The target is a polyketide cyclase from Sulfolobaceae.

Target sequence: MEKAYDFEVEAPPEVVRDYLMNPENLMKYIPHFKDLKRVDDGWELYVSWLFTIKLKVKRVFTNTDIIYLVEKSEGLIKIKSSLRFTIFPSKGGITIVRLVFFYDGPFESIVKGQADAFYRKGKEVFKTEMTKEKRIQEEQNGVKGEVSIYEMKTIFSGKINKDELEKYLEIAMVKSVNSTVVVILSDERNIIEIKFKGGELVAQKGDLDSLSSPITILIKQ

Starting minibinder sequence: SNPMYVWLVEAYEYESPEGIRYELVFEDDLGKRIYLTYTEREVRENLDEFEELLRRYGVRLRRR

The predicted pose of the binder on its target:
Amino acid sequence: MEKAYDFEVEAPPEVVRDYLMNPENLMKYIPHFKDLKRVDDGWELYVSWLFTIKLKVKRVFTNTDIIYLVEKSEGLIKIKSSLRFTIFPSKGGITIVRLVFFYDGPFESIVKGQADAFYRKGKEVFKTEMTKEKRIQEEQNGVKGEVSIYEMKTIFSGKINKDELEKYLEIAMVKSVNSTVVVILSDERNIIEIKFKGGELVAQKGDLDSLSSPITILIKQ
Amino acid sequence: SNPMYVWLVEAYEYESPEGIRYELVFEDDLGKRIYLTYTEREVRENLDEFEELLRRYGVRLRRR
Repeated sequence: MEKAYDFEVEAPPEVVRDYLMNPENLMKYIPHFKDLKRVDDGWELYVSWLFTIKLKVKRVFTNTDIIYLVEKSEGLIKIKSSLRFTIFPSKGGITIVRLVFFYDGPFESIVKGQADAFYRKGKEVFKTEMTKEKRIQEEQNGVKGEVSIYEMKTIFSGKINKDELEKYLEIAMVKSVNSTVVVILSDERNIIEIKFKGGELVAQKGDLDSLSSPITILIKQ
Repeated sequence: SNPMYVWLVEAYEYESPEGIRYELVFEDDLGKRIYLTYTEREVRENLDEFEELLRRYGVRLRRR
């Protein structure tokens, strides 16, 4: 079973992405939600449906897509499911989000209703949080003119080993002499964003030492 | 409209040509019945879930 939902949010794409990257902002609106626990390779989601069901949750992402893979591969009730969020930047301070919900398991007609409830409640809360965030920024504001990573051209993408990382960062730093260059690095568990401007590192989100090979690298200018 | 709820209503153990089988019968809030069938091995390997389902819905396992 698969369902698609589209909605608009009055927020920059980066703010939308940051919100959707935190499963605590999302999973608690699943009907019968009990708990979400961080574990070494993702999360454990507990729902009190039929009995207390433990689901393994993993996150996979790019700069535009966030996918939560949710499964119970053992037991009498087996579930394979996913939530795919795709972010479409739009003009006028509006971001378009598409959610594609996939479910393979028993009781599909009931799960279809649960997906609708998840979407409606999750969207309501999300729009409220984005309105609060906008109001806070308007009260504090003077922030200028940064280019969104969604407007930047991908000049390199690939997979690299950790021992190659310094080479690619040096290339990105050299390319940043007359422009802003952003490097996005990810493995199964981590995403790291590094910004170079004027031949210097000017910002870093994440810990480079936490990465394990193979590393997915995107360089944007 | 889509049903919102489902309950275990009956459970059976029976013999088939391929061995012992278990059937769990669920009912949704529109009155539709949903049947799940398991091998003896599947129930044995997941006895905790099987017994929790029976206990939670007050359903006795019946031989058929």

Every structure and effect on binding described here comes from computation, not experiment.

Problem: If the binder's phenylalanine 26 changes to tyrosine, is the predicted complex more or less stable?

Solution: About equally stable, so the starting design remains the incumbent, the best so far. Either ring on the second strand rests against the target's Leu50 and Phe107, and the added hydroxyl seems to offer little.

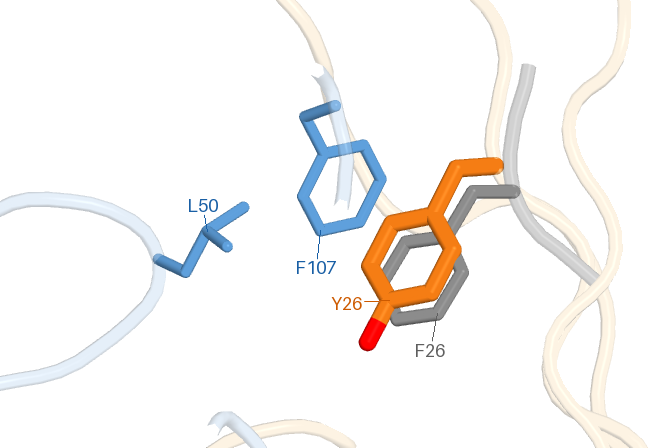
Phenylalanine 26 (gray) to tyrosine (orange), with target Leu50 and Phe107 (blue). The close-ups each come from a single predicted structure, whose polar contacts are dashed; only those that persist from model to model count as bonds in the text.

Problem: Does changing proline 3 to isoleucine favour or disfavour predicted binding?

Solution: It disfavours it. Proline, in the binder's opening loop, touches the target's helical Ser109 and Ile110. Isoleucine keeps only Ile110, and binder Asn2 loses target Lys112.

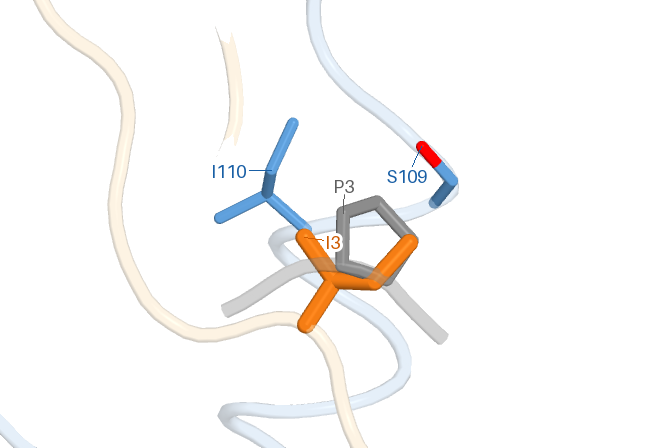
Proline 3 to isoleucine, with target Ser109 and Ile110.

Problem: Is the glutamate 49 to lysine mutant expected to bind better than the incumbent?

Solution: No, far worse. From the binder's second helix, glutamate forms a salt bridge with target Lys72, hydrogen-bonds to the Leu76 backbone and lies against Phe51 and Leu76. Lysine retains only Phe51, and its positive charge probably repels Lys72.

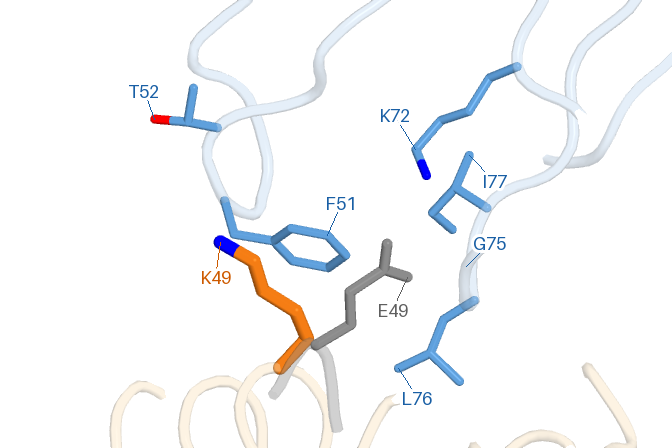
Glutamate 49 to lysine, with target Phe51, Thr52, Lys72, Gly75, Leu76 and Ile77.

Problem: Does glutamate 42 to aspartate make the modelled complex more or less stable?

Solution: Stability is about equal, and the incumbent stays. Both acids, on the binder's first helix, only graze target Leu76, so shortening the side chain has little to disturb.

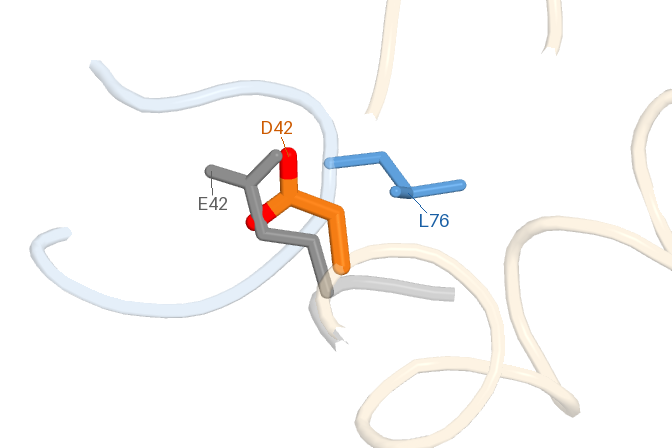
Glutamate 42 to aspartate, with target Leu76.

Problem: Do asparagine 46 to methionine and arginine 56 to isoleucine together favour predicted binding?

Solution: They strongly disfavour it. In the incumbent, loop residue Asn46 touches target Gly75 and Leu76, while Arg56 on the second helix meets target Leu50 and Phe51. The mutant cannot be placed reliably, so contacts cannot explain the loss or assign blame.

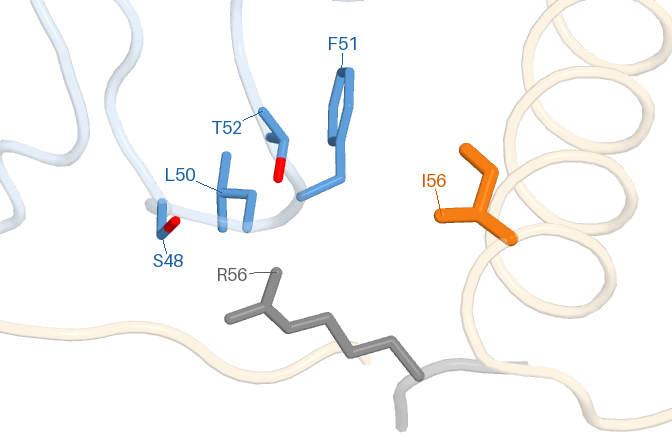
Arginine 56 to isoleucine, overlaid on the incumbent's pose, with target Ser48, Leu50, Phe51 and Thr52.

Problem: Is a mutant combining tyrosine 5 to arginine with leucine 53 to asparagine predicted to bind better?

Solution: No, much worse, and its placement is uncertain. The binder's loop Tyr5 only brushes target Ile110, whereas its helical Leu53 covers target Leu50 and Phe51. A polar asparagine may suit that greasy patch poorly, though neither change is tested alone.

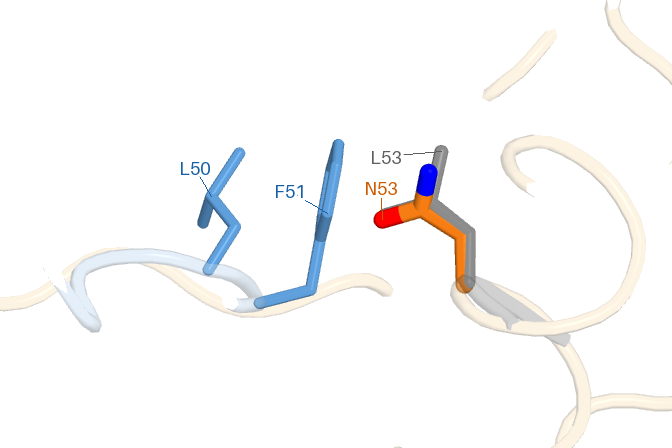
Leucine 53 to asparagine, with target Leu50 and Phe51.

Problem: With aspartate 28 to glutamate and glutamate 49 to aspartate, is the computed complex more or less stable?

Solution: Less stable. Position 28, on the second strand, still touches target Ile110. Binder Asp49 keeps target Phe51 and Leu76 but loses the salt bridge and backbone hydrogen bond. Its shorter reach is a plausible cause, although the two changes are not separated.

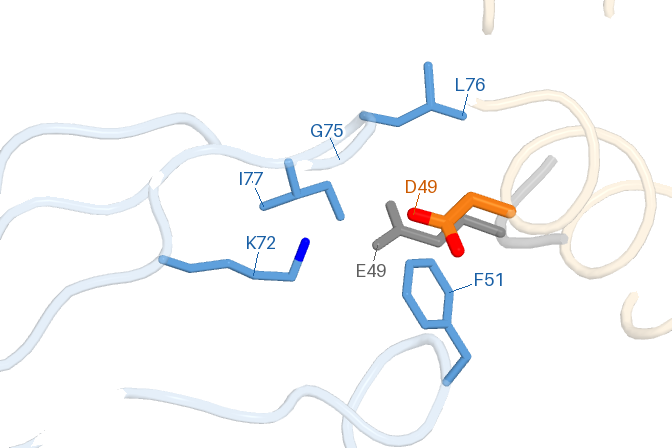
Glutamate 49 to aspartate, with target Phe51, Lys72, Gly75, Leu76 and Ile77.

Problem: Do phenylalanine 26 to leucine and glutamate 49 to lysine favour or disfavour modelled binding?

Solution: They disfavour it heavily, and no dependable arrangement emerges. Lysine alone already sacrifices the pairing with target Lys72 and fares badly, so the cost of losing the ring at position 26 is unclear.

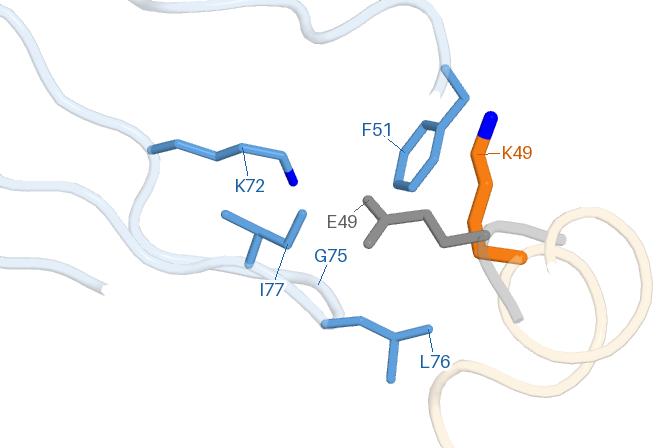
Glutamate 49 to lysine, with target Phe51, Lys72, Gly75, Leu76 and Ile77.

Problem: Is the proline 3 to serine mutant a better predicted binder than the incumbent?

Solution: No, a poorer one. Small, polar serine loses target Ser109 and scarcely reaches Ile110. It may also loosen a loop that proline stiffens.

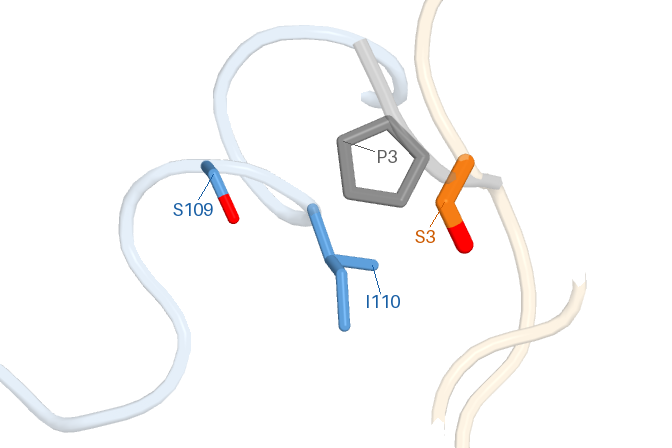
Proline 3 to serine, with target Ser109 and Ile110.

Problem: If phenylalanine 26 changes to alanine, is the predicted complex more or less stable?

Solution: Much less stable. Alanine still touches target Phe107 but not Leu50, which binder Val6 now contacts. Since tyrosine is tolerated, a bulky ring seems important for filling this hydrophobic space.

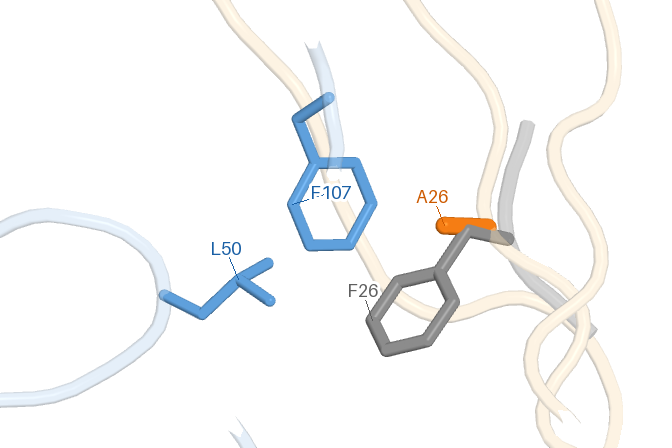
Phenylalanine 26 to alanine, with target Leu50 and Phe107.

Problem: Does proline 3 to glutamine favour or disfavour computed binding?

Solution: It disfavours it. Glutamine keeps target Ile110 but loses Ser109, and new hydrogen bonds elsewhere do not compensate. Isoleucine and serine lose Ser109 too, suggesting that proline's compact ring fits this helix particularly well.

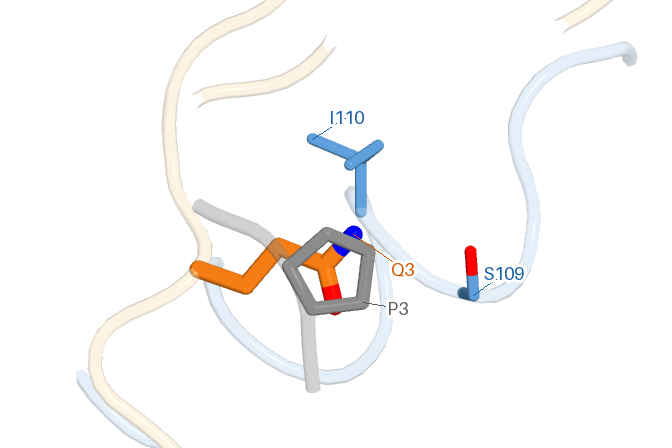
Proline 3 to glutamine, with target Ser109 and Ile110.

Problem: Is the mutant with asparagine 46 to tyrosine and glutamate 49 to asparagine expected to bind better?

Solution: No, far worse. Both positions face the target's loop around Leu76 in the incumbent. Tyrosine might crowd it, and neutral asparagine cannot form a salt bridge, but without a trustworthy structure these remain guesses.

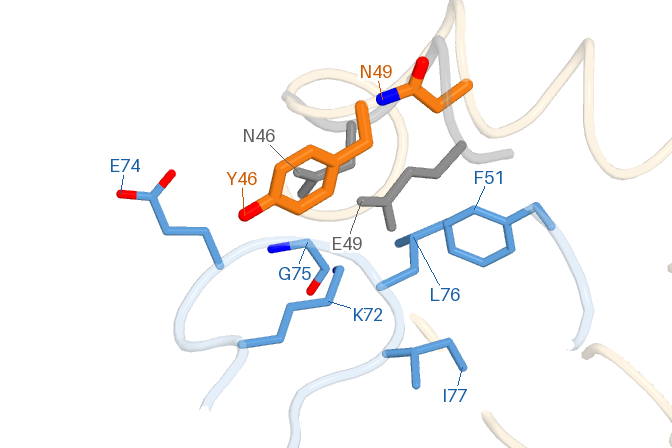
Asparagine 46 to tyrosine and glutamate 49 to asparagine, overlaid on the incumbent's pose, with target Phe51, Lys72, Glu74, Gly75, Leu76 and Ile77.

Problem: Does arginine 56 to methionine leave the modelled complex more or less stable?

Solution: About equally stable, so the change is not kept. Methionine gives up arginine's hydrogen bond to the target's Leu50 backbone and only skims Leu50 and Phe51. New hydrogen bonds from binder Asn46 and Glu49 to the backbones of target Gly75 and Ile77 may offset this.

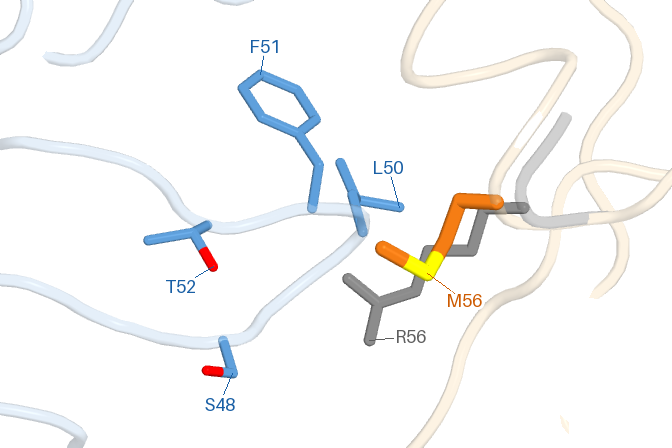
Arginine 56 to methionine, with target Ser48, Leu50, Phe51 and Thr52.

Problem: Do tyrosine 38 to tryptophan and leucine 47 to arginine favour or disfavour predicted binding?

Solution: They favour it, and both enter the new incumbent. On the third strand, tryptophan preserves tyrosine's packing and backbone hydrogen bond with target Leu76 and also reaches Ile77. Binder Glu49 gains a hydrogen bond to that isoleucine's backbone. Position 47, on the second helix, makes no lasting target contact either way, so the larger ring is the likelier contributor, but no mutant isolates it.

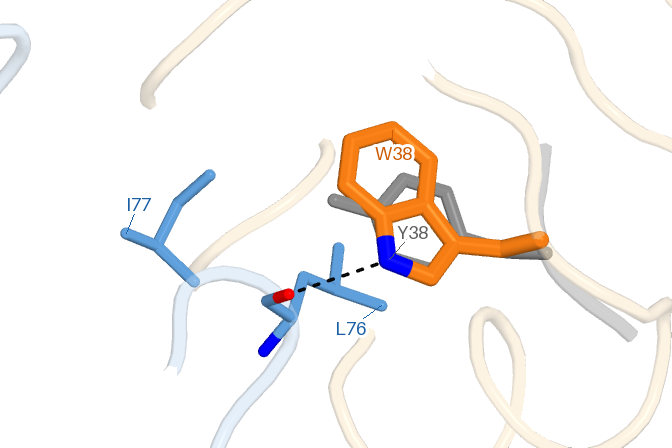
Tyrosine 38 to tryptophan, with target Leu76 and Ile77.

Problem: Is the valine 6 to methionine mutant predicted to bind better than this new incumbent?

Solution: No, far worse. Valine, on the first strand, nestles among target Trp49, Phe107 and Ile110. Methionine trades Trp49 for Leu50, while binder Asp28 and Trp38 lose target Ile110 and Ile77, respectively. The longer side chain probably shifts a snug fit.

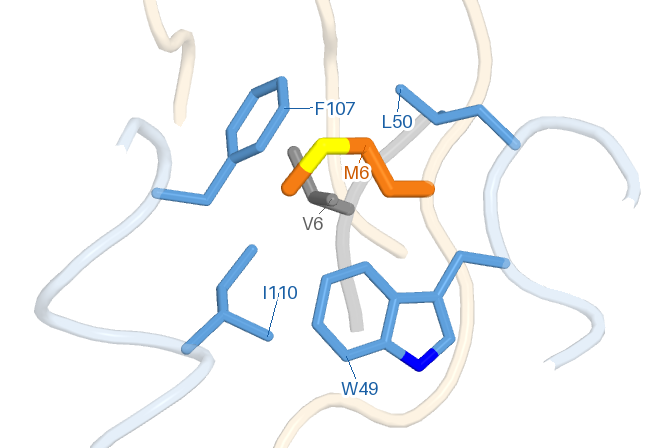
Valine 6 to methionine, with target Trp49, Leu50, Phe107 and Ile110.

Problem: If arginine 56 changes to phenylalanine, is the computed complex more or less stable?

Solution: More stable, and the change is kept. Phenylalanine loses the backbone hydrogen bond but stays against target Leu50 and Phe51. A rigid aromatic ring plausibly suits this hydrophobic pair better than charged arginine or flexible methionine.

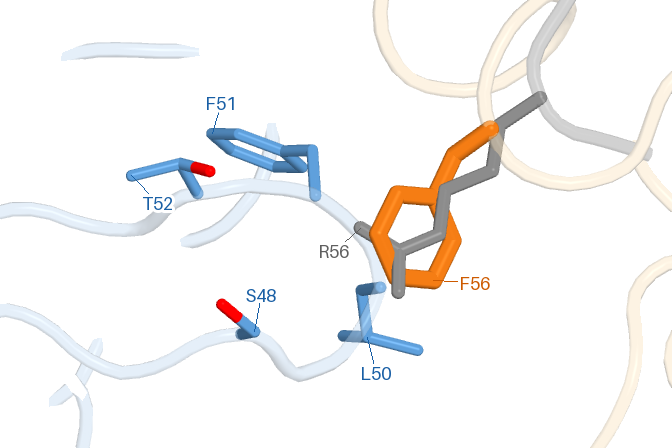
Arginine 56 to phenylalanine, with target Ser48, Leu50, Phe51 and Thr52.

The best design overall carries tyrosine 38 to tryptophan, leucine 47 to arginine and arginine 56 to phenylalanine. Its interface is confidently modelled, and it is predicted to bind far better than the starting design.

Final sequence: SNPMYVWLVEAYEYESPEGIRYELVFEDDLGKRIYLTWTEREVRENRDEFEELLRFYGVRLRRR

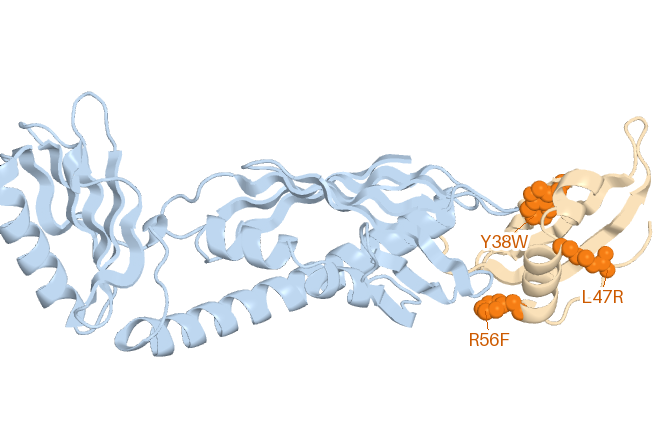
The final complex, with the target pale blue, the binder pale orange and the changed side chains as orange spheres.

The predictions favour a binder that covers the target's hydrophobic loops with closely fitting side chains. They prefer aromatic rings at binder position 26 against target Phe107, at 56 against Leu50 and Phe51, and probably tryptophan at 38 against Leu76 and Ile77. The binder's compact Pro3 and Val6 suit the surface around target Ile110, and its Leu53 is probably best left hydrophobic. Binder Glu49 supplies the polar anchor, with the charge and length to reach target Lys72 and the nearby backbone.

They argue against reversing that charge or, less certainly, shortening the side chain, and against replacing Pro3, shrinking Phe26 to alanine or lengthening Val6 to methionine.